# Mutating a nanobody against FliS

The target is the flagellar protein FliS, from the Bacteroidota/Chlorobiota group: MYALRQQSADSDVAVMPSPVQTAATNRYRKEDSINLTPVQVIGRLYDVAILAIKKDDQDLARRAINELISALNFEYQEVSLGLFRLYDYCKTCLREGKKDEALNVLTELRGAWAEAFKL

The starting nanobody, numbered sequentially rather than by antibody convention, is: QVQLVESGGGLVQAGGSLRLSCAASGSIRIIKEMGWYRQAPGKQRELVAAIKIFGGIKYADSVKGRFTLSRDNAKNTVYLQMNSLKPEDTAVYYCNVRSRGEYWGQGTQVTVSS

A model of the two together, with the target as the first chain:
Amino acid sequence: MYALRQQSADSDVAVMPSPVQTAATNRYRKEDSINLTPVQVIGRLYDVAILAIKKDDQDLARRAINELISALNFEYQEVSLGLFRLYDYCKTCLREGKKDEALNVLTELRGAWAEAFKL
Amino acid sequence: QVQLVESGGGLVQAGGSLRLSCAASGSIRIIKEMGWYRQAPGKQRELVAAIKIFGGIKYADSVKGRFTLSRDNAKNTVYLQMNSLKPEDTAVYYCNVRSRGEYWGQGTQVTVSS
Repeated sequence: MYALRQQSADSDVAVMPSPVQTAATNRYRKEDSINLTPVQVIGRLYDVAILAIKKDDQDLARRAINELISALNFEYQEVSLGLFRLYDYCKTCLREGKKDEALNVLTELRGAWAEAFKL
Repeated sequence: QVQLVESGGGLVQAGGSLRLSCAASGSIRIIKEMGWYRQAPGKQRELVAAIKIFGGIKYADSVKGRFTLSRDNAKNTVYLQMNSLKPEDTAVYYCNVRSRGEYWGQGTQVTVSS
């Protein structure tokens, strides 16, 4: 993800977002006939996590949340650390059986993502 | 259900510095935006600086380069470092939090004397 600049190639790090990590988003970039932008990939990851929680698929939910975490760019700490804390909280909620709380957080973040990028 | 605790205001000579603090507590799940507005006597309240959950930090043109907004991610707290203060910075400074609702602090007076 773009949050891994310090561990990744560190080419000219685009502010927002640098090229999304190929491994982190590769399976989502080529959907049938449509290529997704990095913004759309993040939105899709929220949708995957939310649906997985609704279906009690904890493995998929955790993987989607981990992909959201791996997509963070910690060069922008004012944003990335806050988001990391919320994602980590969601994983804790899932471990503790508090799926409604994890769902509420992710749904609210999805809405805020859409608002911020006018999706 | 959301409480904002402001501190750090006061009286300072021109050219001096102050650091404002605002801590948000209560029933907060997601903070979409948090920052500071100010209102001088006889003027409308204006944005000073704000940090947005997916955006960067926005500053009023009149404070760019002099004020720095930062956040303690663990404590839902923002700090406004105000350097090179001018008499025209004199105002009541209000903490503002946007979440599901919008919340305002009680305000803290900043007075910059010449």

All structures here are computed, and every verdict on binding is a prediction from a modelled interface, not a measurement.

## 1. G56I

G56, in the nanobody's CDR2, has no steady contact with the target. With isoleucine there, the modelled interaction gets weaker, and the starting sequence remains the working design. The mutant cannot be placed reliably. A branched side chain may restrict a loop that glycine leaves flexible.

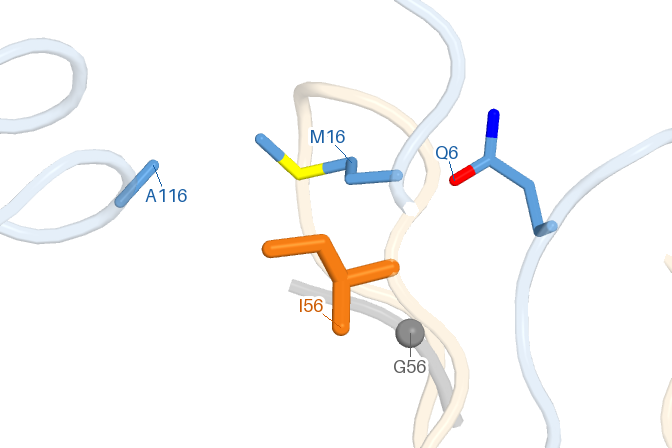
G56I near target Q6, M16 and A116, with the old side chain gray, the new one orange and target residues blue. The close-ups each come from a single predicted structure, whose polar contacts are dashed; some don't hold up in repeat predictions, and the text doesn't count them.

## 2. I30Y and R100I

In CDR1, I30 rests against target L86, V105, E108 and L109, while R100 in CDR3 grazes target E108. The mutant scores far below the working design, and its binding position is uncertain. Tyrosine may crowd the mostly hydrophobic patch, and isoleucine removes a positive charge near an acidic residue. Either could be responsible.

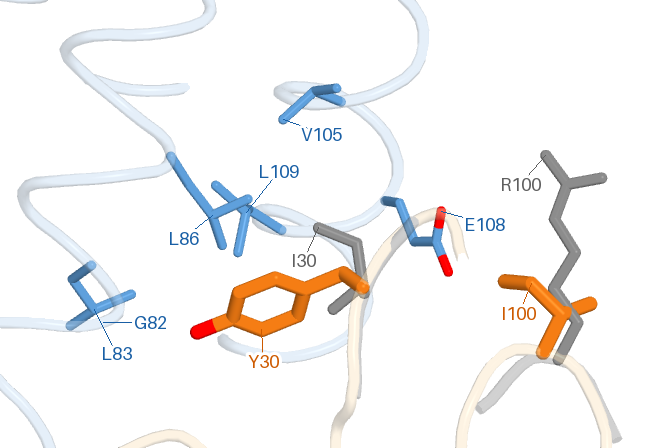
I30Y and R100I laid onto the earlier pose, with target G82, L83, L86, V105, E108 and L109.

## 3. I30L and G55I

I30 lies on the patch around target L109, and G55 in CDR2 only brushes target V79. The modelled interaction gets stronger, and both mutations enter the working design.

L30 keeps target E108 and L109, while I55 reaches target F117. Nanobody R29, K32 and F54 gain contacts with target E108, A112 and L109, respectively. Leucine's different branching may let the loops settle better, though the added hydrophobic contact at 55 could also contribute.

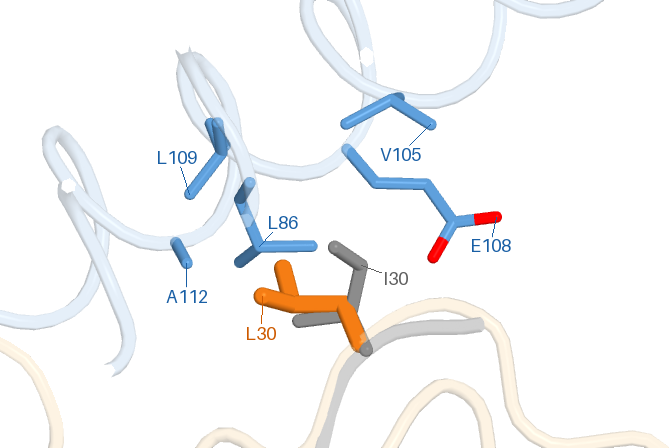
I30L with target L86, V105, E108, L109 and A112.

## 4. K52N and G56I

Both CDR2 residues, K52 and G56, skim target V79. Changing them makes the modelled interaction much weaker, and no dependable pose emerges. G56I is the natural suspect, having already cost something alone, but this pair cannot separate the effects.

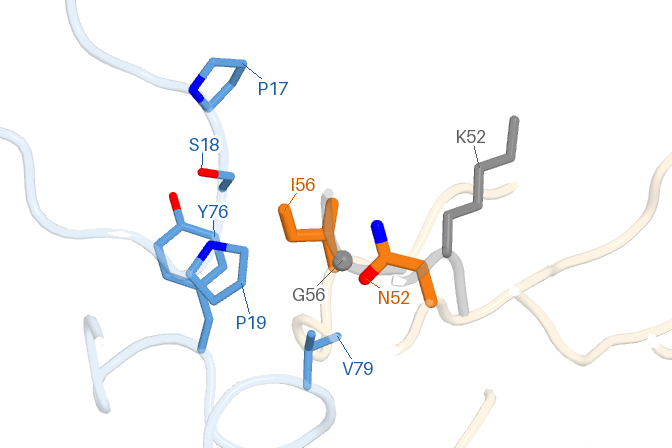
K52N and G56I laid onto the earlier pose, with target P17, S18, P19, Y76 and V79.

## 5. I55G and G56I

These mutations move the isoleucine one place along CDR2. Beforehand, I55 contacts target F117 and G56 grazes target V79. The mutant scores below the working design.

The nanobody shifts: I56 meets target M16 and A116, and K52 forms a salt bridge with target E115. R29 gains target Y89 but loses target N104 and its salt bridge to target E108. Isoleucine can therefore fit at 56, but the new contacts apparently do not repay those lost.

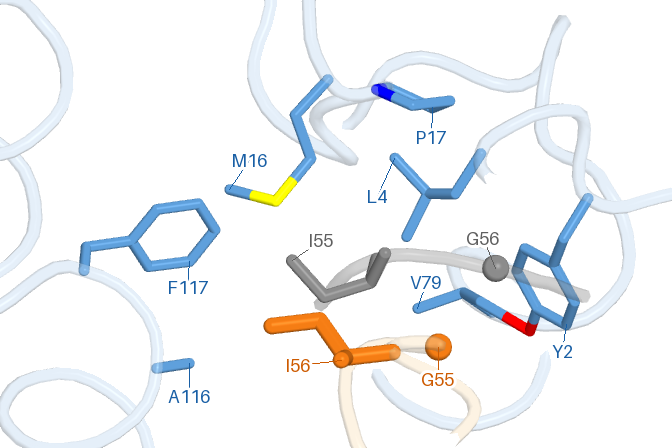
I55G and G56I with target Y2, L4, M16, P17, V79, A116 and F117.

## 6. I53L and F54Y

In CDR2, I53 leans on target L83, and F54 nestles among target L83, L109, A112, W113 and F117. The modelled interaction weakens sharply, leaving the pose unresolved. Tyrosine may bury a hydroxyl without a hydrogen-bond partner, or leucine may fit less well than isoleucine. Even conservative changes can matter in a closely fitted site.

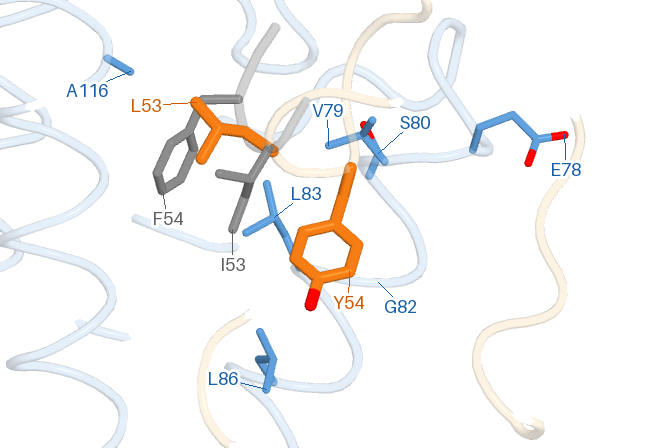
I53L and F54Y laid onto the earlier pose, with target E78, V79, S80, G82, L83, L86 and A116.

## 7. K32L and G56I

K32, in CDR1, lies against target A112 and forms a salt bridge with target E115, while G56 is at the edge of target V79. This mutant falls far below the working design and has no reliable placement. Leucine cannot replace lysine's charge pairing, which may compound the cost of G56I.

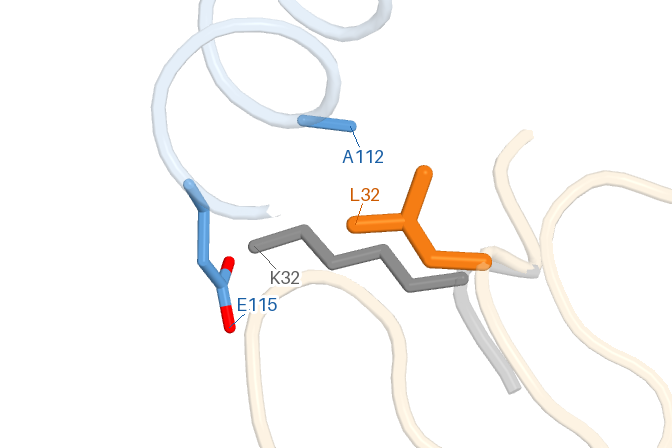
K32L laid onto the earlier pose, with target A112 and E115.

## 8. I51V and G56N

I51, in CDR2, makes glancing contact with target E78 and V79, and G56 with the same valine. The modelled interaction becomes much weaker, with no trustworthy pose. Such light contacts do not explain the drop, though the loop's shape may have changed.

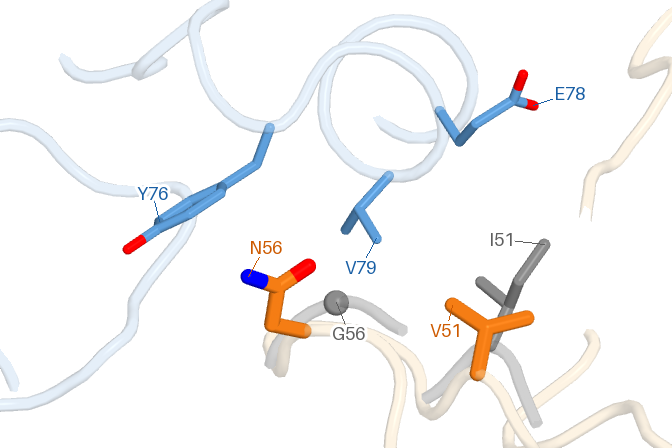
I51V and G56N with target Y76, E78 and V79.

## 9. K52N and I55G

K52 brushes target V79, and I55 sits against target F117. The mutant scores above the working design and replaces it, so N52 is carried forward and position 55 returns to glycine.

Neither new residue touches much: N52 grazes target A116, and G55 target A3 and V79. The pose shifts, however, taking R29 from target E101, N104 and V105 to target L86 and Y89, and bringing L30 onto target L86. Smaller CDR2 side chains may permit this reseating. K52N was also in mutant 4, so its company evidently matters.

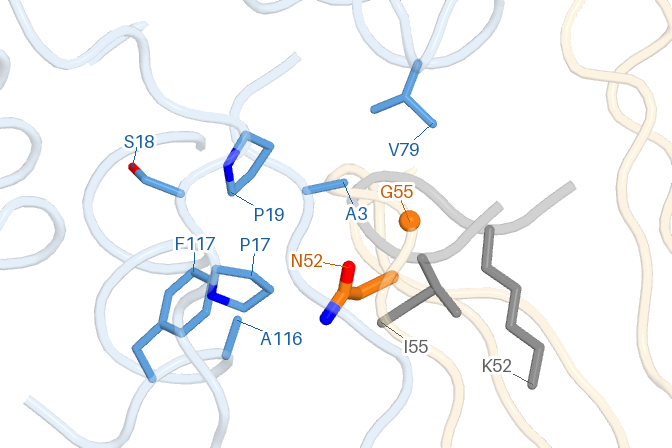
K52N and I55G with target A3, P17, S18, P19, V79, A116 and F117.

## 10. I28T

I28, in CDR1, makes no lasting contact with the target. Threonine strengthens the modelled interaction and joins the working design.

T28 does not engage the target either. Elsewhere, R100 gains a hydrogen bond to target N104, and L30 loses target L86. The benefit is presumably indirect, perhaps through the shape of CDR1, and the contacts do not fully explain it.

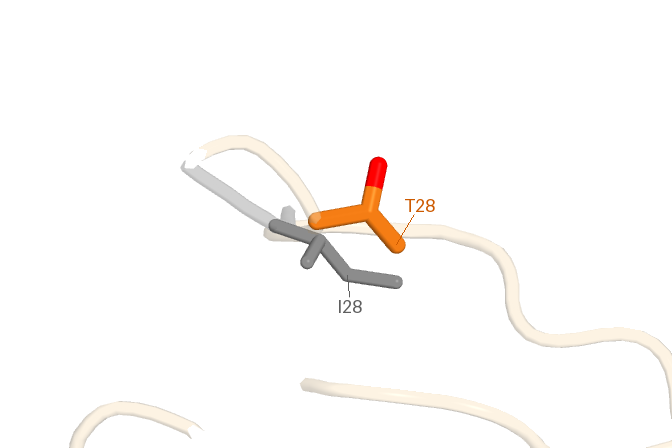
I28T, with no target residue close enough to be drawn.

## 11. K32I and I53T

K32 now contacts target A112 and E108, forming a salt bridge with the latter, while I53 rests on target L83 and L109. The mutant scores far below the working design.

In a shifted pose, I32 meets target E108 and L109 but cannot pair charges, and T53 only skims target V79, L83 and L109. R29 trades target L86 and Y89 for target R85. Removing a charge from an acidic neighbourhood and adding polarity to a hydrophobic one could both hurt.

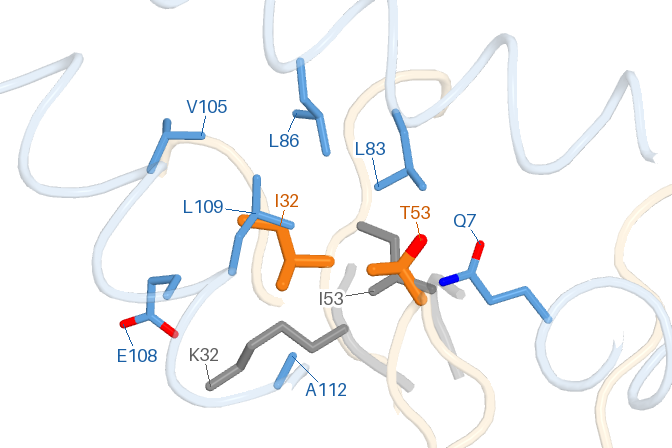
K32I and I53T with target Q7, L83, L86, V105, E108, L109 and A112.

## 12. I57S and K58N

In CDR2, I57 shares a backbone-to-backbone hydrogen bond with Q7 in a target loop, and K58 lightly touches the same residue. The modelled interaction gets weaker.

Neither replacement holds a steady contact, and framework N73 loses its hold on target E78. Serine has the same backbone groups as isoleucine, so the missing hydrogen bond suggests that the original side chains help position this segment.

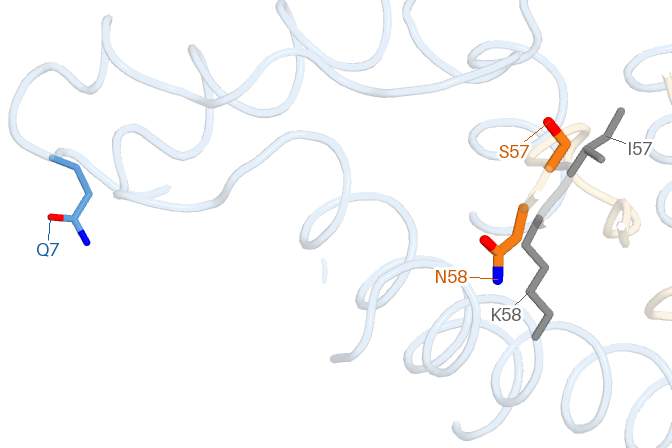
I57S and K58N with target Q7.

## 13. G55S and R98Q

G55 grazes target L4 and V79, and R98 in CDR3 forms a salt bridge with target E115. The result scores below the working design.

S55 still brushes target V79 and L30 regains target L86, but Q98 has no steady partner. The lost charge pair is a plausible cost, although serine's share is unknown.

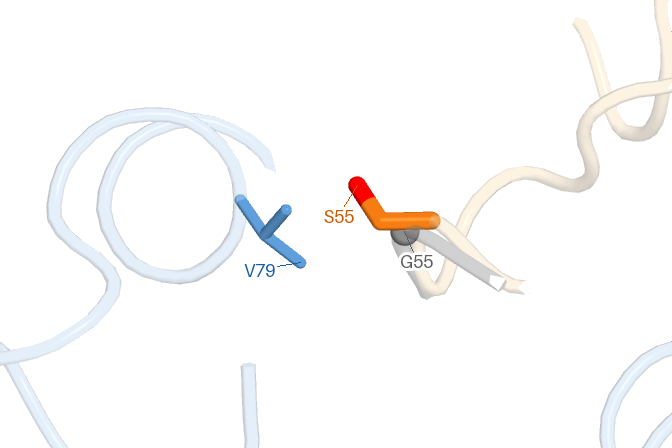
G55S with target V79.

## 14. I53Y and R98D

I53 covers target L83 and L109, while R98 pairs with target E115. Here the modelled interaction is far weaker.

Y53 contacts target L83, L86 and L109 and hydrogen-bonds to the backbone of target G82. Yet the pose shifts, D98 finds no partner, and R100 takes over K32's salt bridge to target E108. Aspartate may be repelled by target E115, or the large ring may displace the nanobody. A residue can gain contacts while the whole design loses ground.

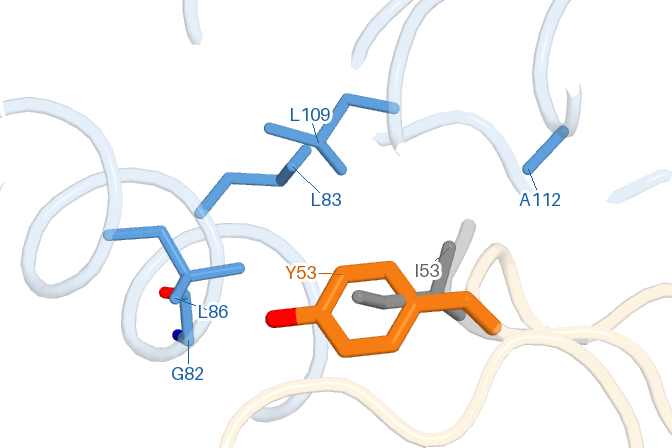
I53Y with target G82, L83, L86, L109 and A112.

## 15. I53M and F54E

I53 sits against target L83 and L109, and F54 against target L83, A112 and W113. The mutant lands far below the working design, without a credible pose. Putting a charged glutamate into this hydrophobic site is the likeliest problem, though methionine's effect is not isolated.

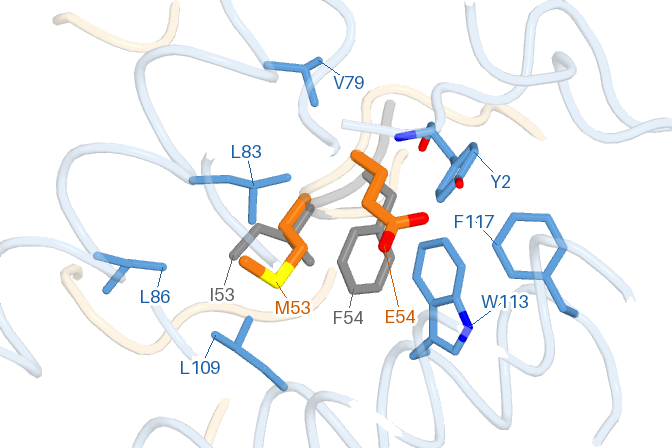
I53M and F54E laid onto the earlier pose, with target Y2, V79, L83, L86, L109, W113 and F117.

## 16. G56N and R98N

G56 just reaches target L4, and R98 holds the salt bridge to target E115. The modelled interaction is essentially unchanged, and the working design stays.

N56 skims target Q7, A116 and F117, while N98 makes no steady contact. Either the new touches offset the lost bridge, or that bridge matters less than mutants 13 and 14 suggest. Position 56 can evidently accept more than glycine in this setting.

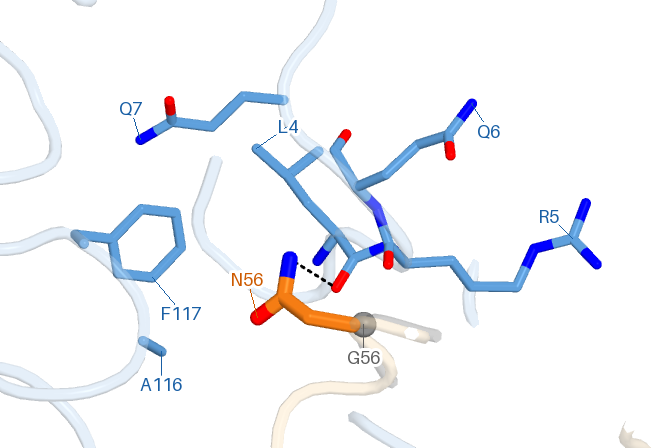
G56N with target L4, R5, Q6, Q7, A116 and F117.

## 17. R29K and N52E

R29, in CDR1, lies along target L86 and Y89, and N52 grazes target A116. The mutant scores below the working design.

Both replacements keep those partners, but K32 loses close contact with target E108, and I53 with target L109. Lysine lacks arginine's broad, flat tip, and glutamate adds negative charge near an acidic helix. Either might loosen the fit.

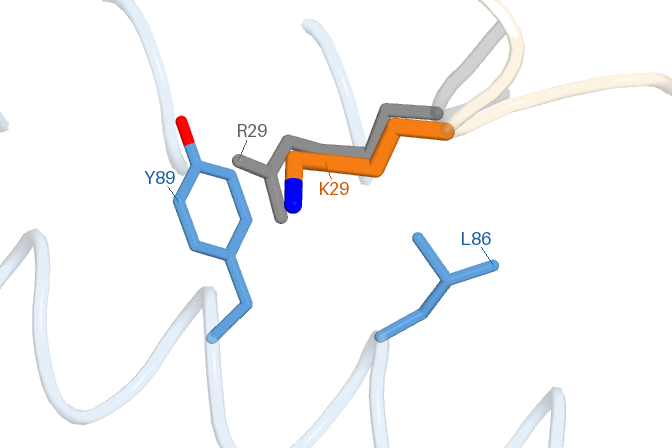
R29K with target L86 and Y89.

## What FliS wants from a binder

The best design is mutant 10, which carries I28T, I30L and K52N. It has a confidently predicted interface and scores far above the start: QVQLVESGGGLVQAGGSLRLSCAASGSTRLIKEMGWYRQAPGKQRELVAAINIFGGIKYADSVKGRFTLSRDNAKNTVYLQMNSLKPEDTAVYYCNVRSRGEYWGQGTQVTVSS

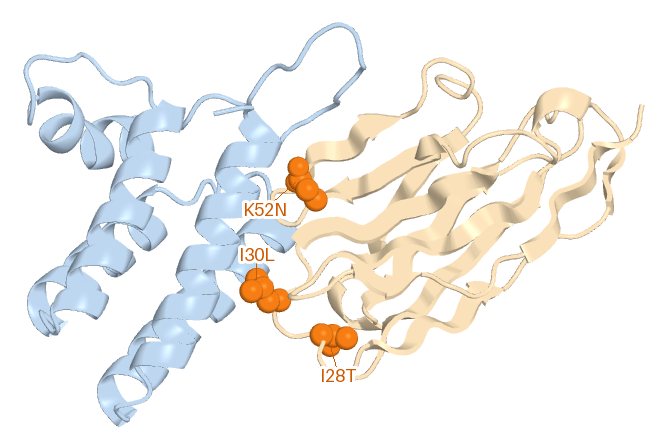
The final complex, with the target pale blue, the nanobody pale orange and side chains that differ from the start as orange spheres.

The predictions favor hydrophobic side chains on the target's helices: nanobody L30 against target V105, E108 and L109, I53 against target L83 and L109, and F54 against target L83, A112 and W113. Every mutant that changes I53 or F54 scores far lower, although each carries two mutations.

Around this core, they favor positive residues facing the target's glutamates. Nanobody K32 pairs with target E108, R100 with target E101, and R98, perhaps less critically, with target E115. R29 covers target L86 and Y89, while the backbones of nanobody I57 and N73 hydrogen-bond to target Q7 and E78. Small residues at the margins, T28, N52 and glycines 55 and 56, complete the preferred combination.

The predictions argue against isoleucine at 56 and, less directly, against tyrosine or polar residues in the core, hydrophobic replacements for K32, and added negative charge facing this acidic surface.